The starting design is an antibody Fv that sits across helices and a glutamate-rich loop of its target, a DUF7344 domain-containing protein from Natrialbaceae.

Starting design: VH: EVQLLESGGGLVQPGGSLRLSCAASGFDIRKSRGMWVRQAPGKGLEWVSGISAFGFRIVYADSVKGRFTISRDNSKNTLYLQMNSLRAEDTAVYYCAYLKRDEETGYYDFIWGQGTMVTVSS VL: DIQMTQSPSTLSASVGDRVTITCRASQSVYSILAWYQQKPGKAPKLLIYKASNLLSGVPSRFSGSGSGTEFTLTISSLQPDDFATYYCQQYGLPSTFGQGTKVEIK

Target: MSNVPSESSKNGSDTVDTALEALSHVHRFQLLQSLCEEDPQEAVIASVTDSVERGRDVKSVQIELYHLHLPKLEEAGFIEWEREHDQVSKGPNFDTIEKLLERLSEGRNRELLFN

The two are predicted to dock like this:
């Protein structure tokens, strides 16, 4: 039985670095930002809203969401994903995401985050 | 204690400009989705513009794109709607609203202001 | 834009009647659907969000159902306070309201 803490939950520097990586992809950014507005929510809503705005294929965005992004965010503790009802809620490490989003919203480089 | 107060409406000529304000008290607008919604006399509700939490997404109805600009001032806890090149069809009561979570109960509500009247006539 | 179509436009009913209002989206909005009540001279009041979540303080005679493109608001036993205009809204970005349903006394 391992007592070694996970990298994502026990080290503040690793948690901030992991949060920056989480926010570095547009679909993860959109999902995490939308959880600040409404929690819990259906995971698919983030992909639909962004796809309509950016003209991307909804199906391909959903595949990325479910197979890449949700597992990555869940592993880092930023979300809790209830698969049976496809519900996503704020995870135990979400406060780091929220604080980082707040700081980014005050900076001039928010447009560059999505380039 | 939670409330939204719109101001800045009035009578303006076609082609003119107005800036509407929506001052929030009792909660922090930074973490909430906001919107402007209008209602022409005797007509239904029409969504005008929205701003996501933290302001990363700003979207407009096609009818106002290029003429209206939504913005906010976090230090004043206030949402704005700058309306330029106004037309008679823009005549309406303008409401602001925020999707707010009650931290004690976990329930959500759209909190609405009382509305401010904009009349565009020549 | 996603178009939201309500039916009926006007509904005459008596106290005690079961009232059903429908809202149809031109494409799937999943469950990001709200229902509002509005009385003359007042701002809209949210009744239901996420298609079926009844707000605290809203009477239990109100209920919402549906997902995707078809949604209903039901008032199980109409009360005098329920005569009003009702709107559905898909509250994505961009958002859209239905045209409204006026519920009038018969």

Heavy-chain Phe54 and Phe56 rest on a largely nonpolar helical patch around target Leu101, while heavy-chain Arg30, Arg33 and Arg57 pair with glutamates. Light-chain Tyr30 and Ile32 cover target Val44, Ile45 and Val48, and light-chain Lys50 pairs with target Glu38.

Numbering runs sequentially along each chain, without an antibody scheme. None of these binders was made or assayed; structures and outcomes alike are predictions.

## Heavy-chain p.Ala53Ile

Q: This CDR-H2 alanine lies against target Glu37, with backbone hydrogen bonds to Gln33 and Glu37. How does isoleucine fare?

A: Predicted affinity is far lower, and no reliable pose emerges. The branched side chain probably crowds a close approach. The start remains the working design.

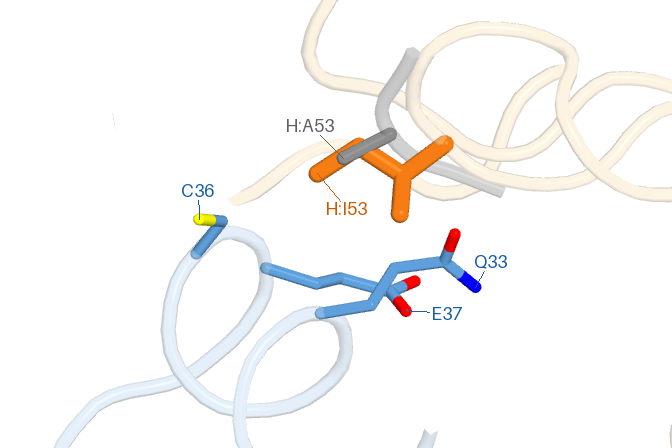
Heavy-chain p.Ala53Ile with target Gln33, Cys36 and Glu37; the old side chain is gray, the new one orange and the target's residues blue. The close-ups each come from a single predicted structure, whose polar contacts are dashed; the text counts only contacts that most of the models share.

## Heavy-chain p.Tyr107Gln

Q: This CDR-H3 tyrosine has no lasting contact with the target. What does glutamine do?

A: The mutant ranks higher and becomes the working design. Glutamine makes no steady contact either. Light-chain Ser31 gains a backbone hydrogen bond to target Glu42, and heavy-chain Lys31 leaves target Glu98. These shifts do not clearly explain the gain.

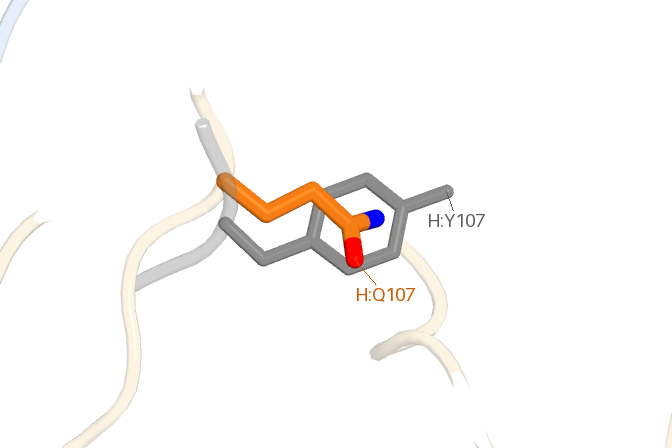
Heavy-chain p.Tyr107Gln, with no target residue near enough to draw.

## Heavy-chain p.Arg57Gln

Q: In CDR-H2, this arginine forms a salt bridge with target Glu53. What if it becomes neutral glutamine?

A: Predicted affinity is about the same. Glutamine hydrogen-bonds to Glu53, suggesting that a polar partner suffices. Arginine stays.

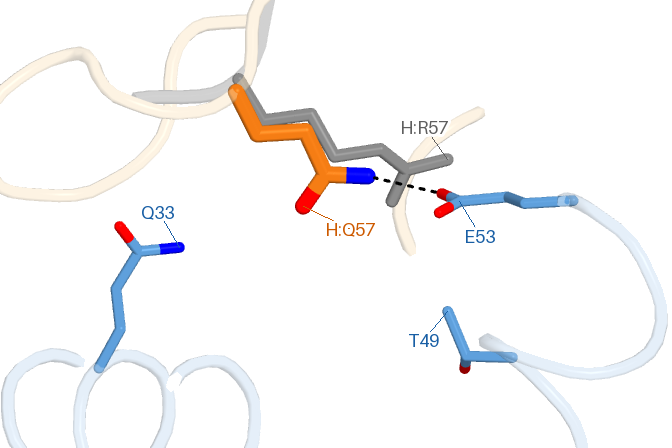
Heavy-chain p.Arg57Gln with target Gln33, Thr49 and Glu53.

## Light-chain p.Ile32Lys

Q: This CDR-L1 isoleucine leans on target Ile45. How does lysine compare?

A: Lysine comes out ahead in the prediction and joins the working design. It still touches Ile45 and forms a salt bridge with target Glu38, while light-chain Lys50 loses its own. Its hydrocarbon stem and charged tip likely suit this boundary between nonpolar and acidic surfaces.

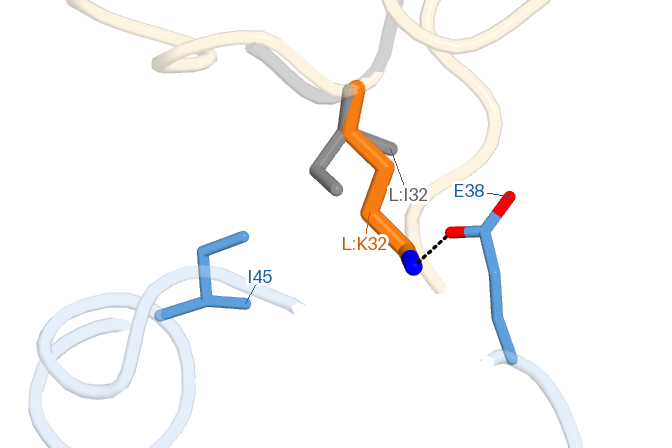
Light-chain p.Ile32Lys with target Glu38 and Ile45.

## Heavy-chain p.Phe56Ile

Q: This CDR-H2 ring nestles among target Phe29, Leu101, Leu104, Ser105 and Arg110. What happens with isoleucine?

A: The change is predicted to weaken binding and is dropped. Isoleucine touches target Phe29 and Phe114 and makes a backbone hydrogen bond to Arg110, but misses both leucines, probably for lack of reach. Heavy-chain Ala53 and light-chain Ser31 also lose hydrogen bonds to target Gln33 and Glu42, respectively.

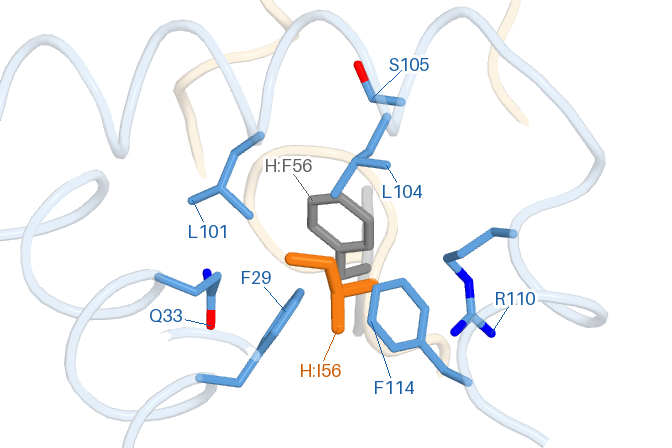
Heavy-chain p.Phe56Ile with target Phe29, Leu101, Leu104, Arg110 and Phe114.

## Light-chain p.Gly92Asn

Q: This CDR-L3 glycine makes no consistent target contact. Does asparagine alter the ranking?

A: Hardly, so glycine is kept. Asparagine grazes target Ile45 and heavy-chain Leu99 meets target Glu38, additions apparently too minor to matter.

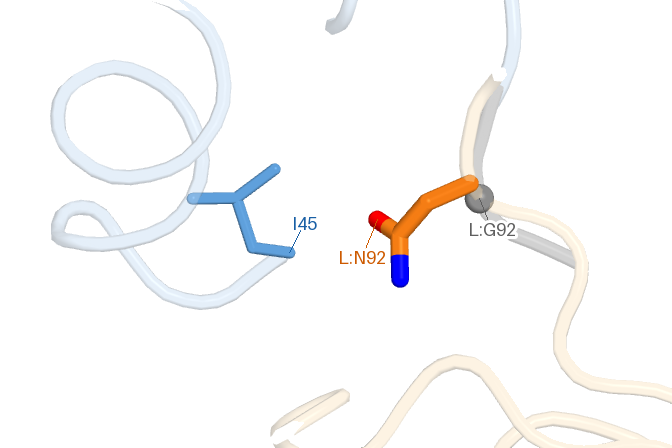
Light-chain p.Gly92Asn beside target Ile45.

## Light-chain p.Pro94Ala

Q: This proline, also in CDR-L3, lacks a steady target partner. What follows from swapping in alanine?

A: The two rank about level, and proline stays. Alanine finds no partner either, so the position seems to contribute little directly.

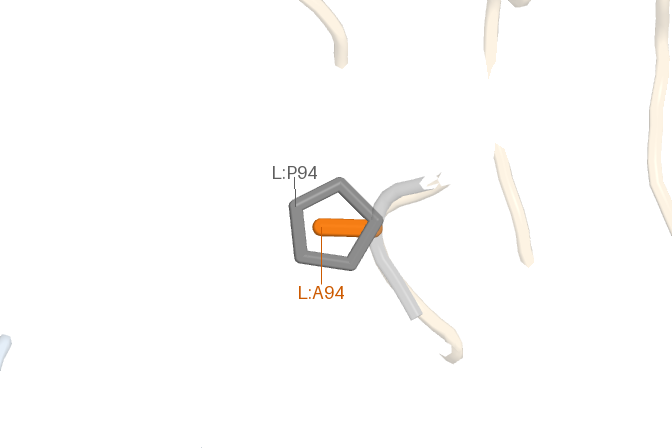
Light-chain p.Pro94Ala, with no target residue close enough to show.

## Heavy-chain p.Phe56Lys

Q: What if lysine replaces the ring lying among target Phe29, Leu101, Leu104, Ser105 and Arg110?

A: The mutant ranks far lower and is set aside. It cannot be placed on the target with confidence. Like isoleucine, lysine lacks the broad ring, and it probably pays extra for bringing a charge among nonpolar residues and near Arg110.

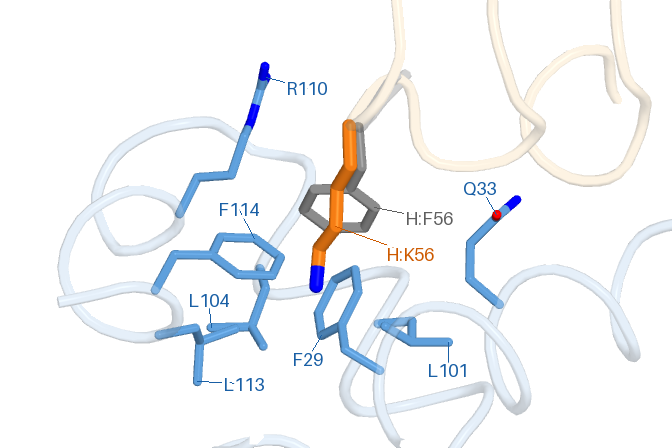
Heavy-chain p.Phe56Lys laid onto the earlier design's pose, with target Phe29, Leu101, Leu104 and Arg110.

## Heavy-chain p.Phe54Ile

Q: The other CDR-H2 phenylalanine covers target Cys36, Leu101, Glu102 and Ser105. How does isoleucine do here?

A: It falls far behind in the prediction, with no dependable pose, so phenylalanine remains. Hydrophobicity alone seems insufficient; the ring's flat shape and reach likely matter.

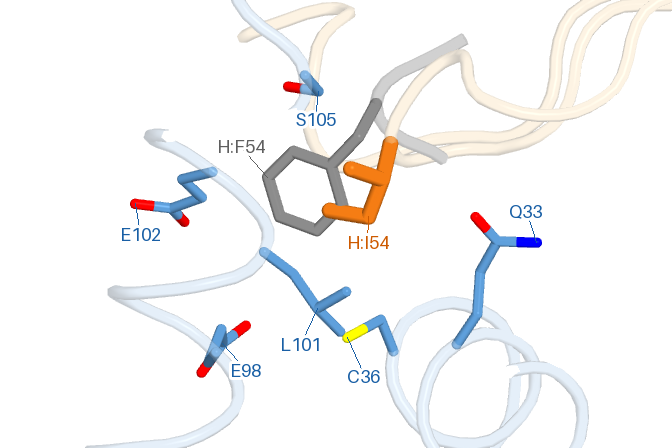
Heavy-chain p.Phe54Ile with target Cys36, Leu101, Glu102 and Ser105.

## Heavy-chain p.Phe54Asp

Q: What does aspartate do in place of that same ring on target Cys36, Leu101, Glu102 and Ser105?

A: It is predicted to weaken binding greatly and is discarded. No convincing pose is found. Beyond losing the ring, the mutant may be repelled by target Glu98 and Glu102.

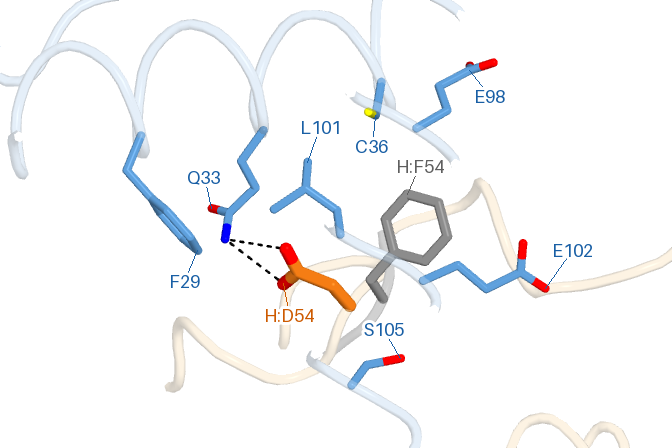
Heavy-chain p.Phe54Asp with target Cys36, Glu98, Leu101 and Glu102.

## Light-chain p.Tyr30Trp

Q: In the working design, this CDR-L1 tyrosine spans target Val44, Ile45 and Val48. What comes of the larger tryptophan?

A: Predicted affinity barely moves, and tyrosine stays. Tryptophan keeps Val44 and Ile45 but loses Val48. Heavy-chain Lys31 regains target Glu98, while light-chain Ser31 loses its backbone hydrogen bond to target Glu42. Either aromatic appears adequate.

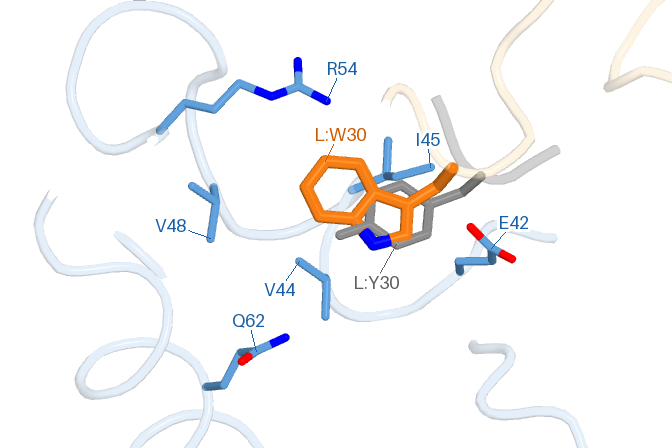
Light-chain p.Tyr30Trp with target Glu42, Val44, Ile45 and Val48.

## Light-chain p.Lys50Arg

Q: This CDR-L2 lysine lies along target Glu38 and hydrogen-bonds to the Pro40 backbone. How does arginine rank?

A: About the same, so lysine is retained. Arginine keeps both contacts and adds a salt bridge to Glu38. Heavy-chain Lys31 and Tyr108 gain packing against target Glu98 and Asp39, respectively. With light-chain Lys32 already paired to Glu38, another bridge may add little.

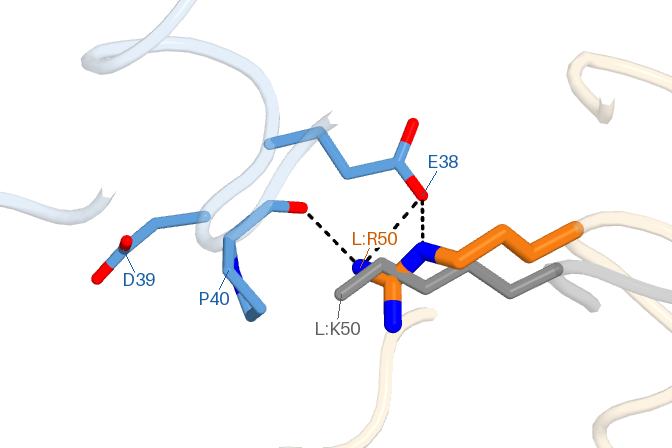
Light-chain p.Lys50Arg with target Glu38, Asp39 and Pro40.

## Heavy-chain p.Tyr108Trp

Q: This CDR-H3 tyrosine rests on target Glu38 and hydrogen-bonds to the Asp39 backbone. What is the effect of tryptophan?

A: The prediction is essentially a tie, leaving tyrosine in place. Tryptophan preserves both contacts and reaches target Glu37, while heavy-chain Leu99 meets target Glu38. Tyrosine probably supplies the useful interactions already.

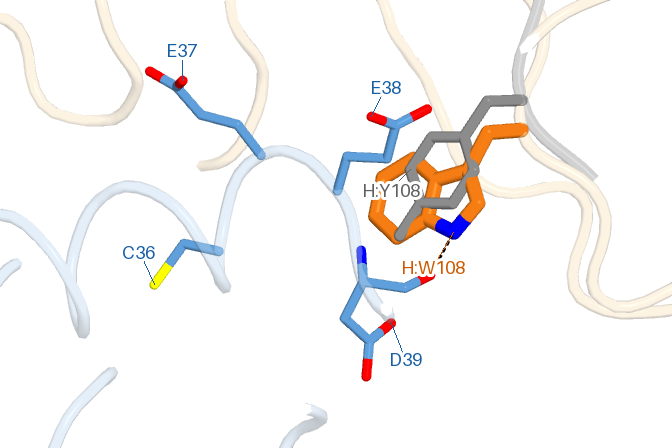
Heavy-chain p.Tyr108Trp with target Glu37, Glu38 and Asp39.

## Heavy-chain p.Ser52Asp

Q: This CDR-H2 serine just brushes target Gln33 and Glu37. Where does aspartate land?

A: Far lower in the ranking, so serine stays. Aspartate touches and hydrogen-bonds to Gln33, but puts its negative charge near Glu37. Repulsion likely unsettles the interface: heavy-chain Arg30 loses its salt bridge to target Glu102, and heavy-chain Ala53 and light-chain Ser31 lose backbone hydrogen bonds to target Gln33 and Glu42, respectively.

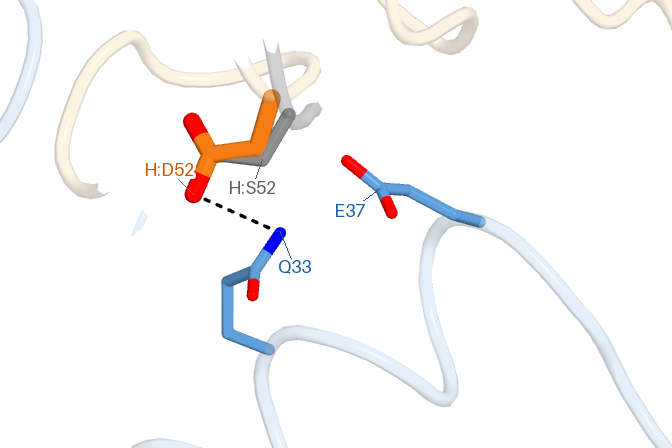
Heavy-chain p.Ser52Asp with target Gln33 and Glu37.

## Heavy-chain p.Arg33Lys

Q: This CDR-H1 arginine presses against target Glu37 and forms a salt bridge with it. What about lysine?

A: Binding is predicted to be much the same, and arginine is kept. Lysine touches Glu37 without the bridge, suggesting that this pairing is dispensable, at least while a positive charge remains nearby.

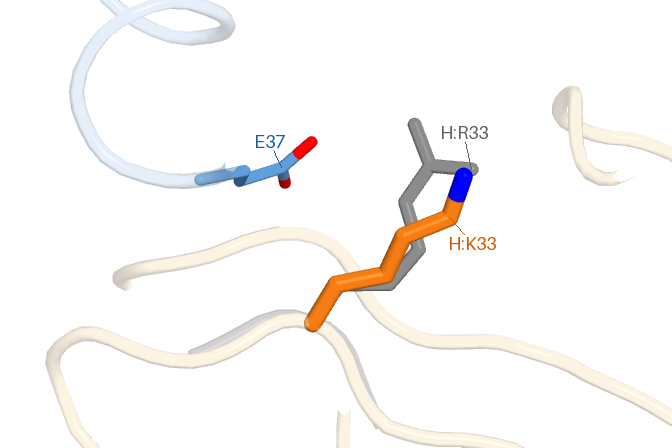
Heavy-chain p.Arg33Lys beside target Glu37.

## Heavy-chain p.Phe56Val

Q: How does valine compare with the ring that contacts target Phe29, Leu101, Leu104, Ser105 and Arg110?

A: Predicted affinity is lower, and phenylalanine stays. Valine touches target Phe29, Gln33 and Phe114, and heavy-chain Arg57 loses its bridge to target Glu53. Like isoleucine, valine seems better tolerated than lysine but too short to reach the leucines.

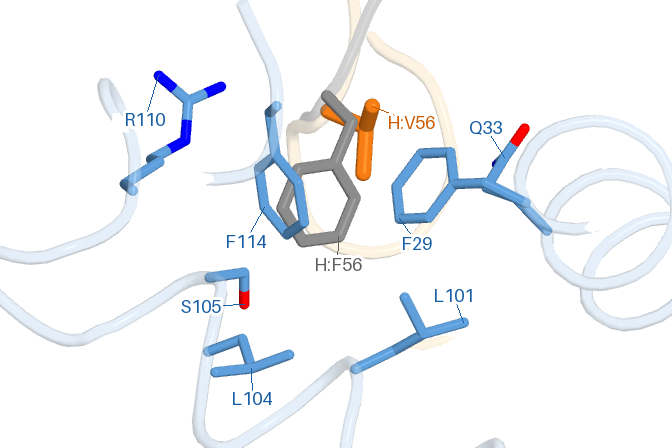
Heavy-chain p.Phe56Val with target Phe29, Gln33, Leu101, Leu104 and Phe114.

## The final design

The best design carries heavy-chain p.Tyr107Gln and light-chain p.Ile32Lys. It ranks far higher than the start, and its interface is predicted with moderate confidence.

Final design: VH: EVQLLESGGGLVQPGGSLRLSCAASGFDIRKSRGMWVRQAPGKGLEWVSGISAFGFRIVYADSVKGRFTISRDNSKNTLYLQMNSLRAEDTAVYYCAYLKRDEETGQYDFIWGQGTMVTVSS VL: DIQMTQSPSTLSASVGDRVTITCRASQSVYSKLAWYQQKPGKAPKLLIYKASNLLSGVPSRFSGSGSGTEFTLTISSLQPDDFATYYCQQYGLPSTFGQGTKVEIK

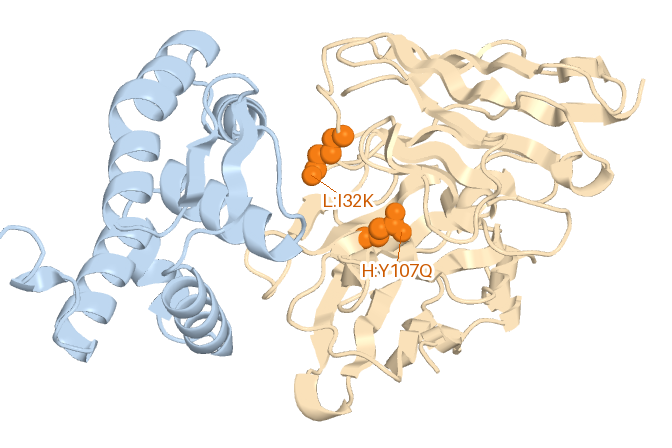
The final complex, with the target pale blue, the binder pale orange and side chains that differ from the start as orange spheres.

## What this target wants

The predictions favor phenylalanine at heavy-chain 54 and 56, covering the patch around target Leu101. Beside these rings they favor small, uncharged residues, heavy-chain Ser52 and Ala53, where CDR-H2 approaches target Gln33 and Glu37.

At light-chain 32 they prefer lysine, which reaches both target Ile45 and Glu38, and at heavy-chain 107 glutamine over tyrosine, for unclear reasons. Tyrosine or tryptophan serves at light-chain 30 and heavy-chain 108, lysine or arginine at heavy-chain 33 and light-chain 50, and arginine or glutamine at heavy-chain 57.

The predictions disfavor aliphatic or charged replacements for the two phenylalanines, bulk at heavy-chain 53, and negative charge beside the target's glutamates.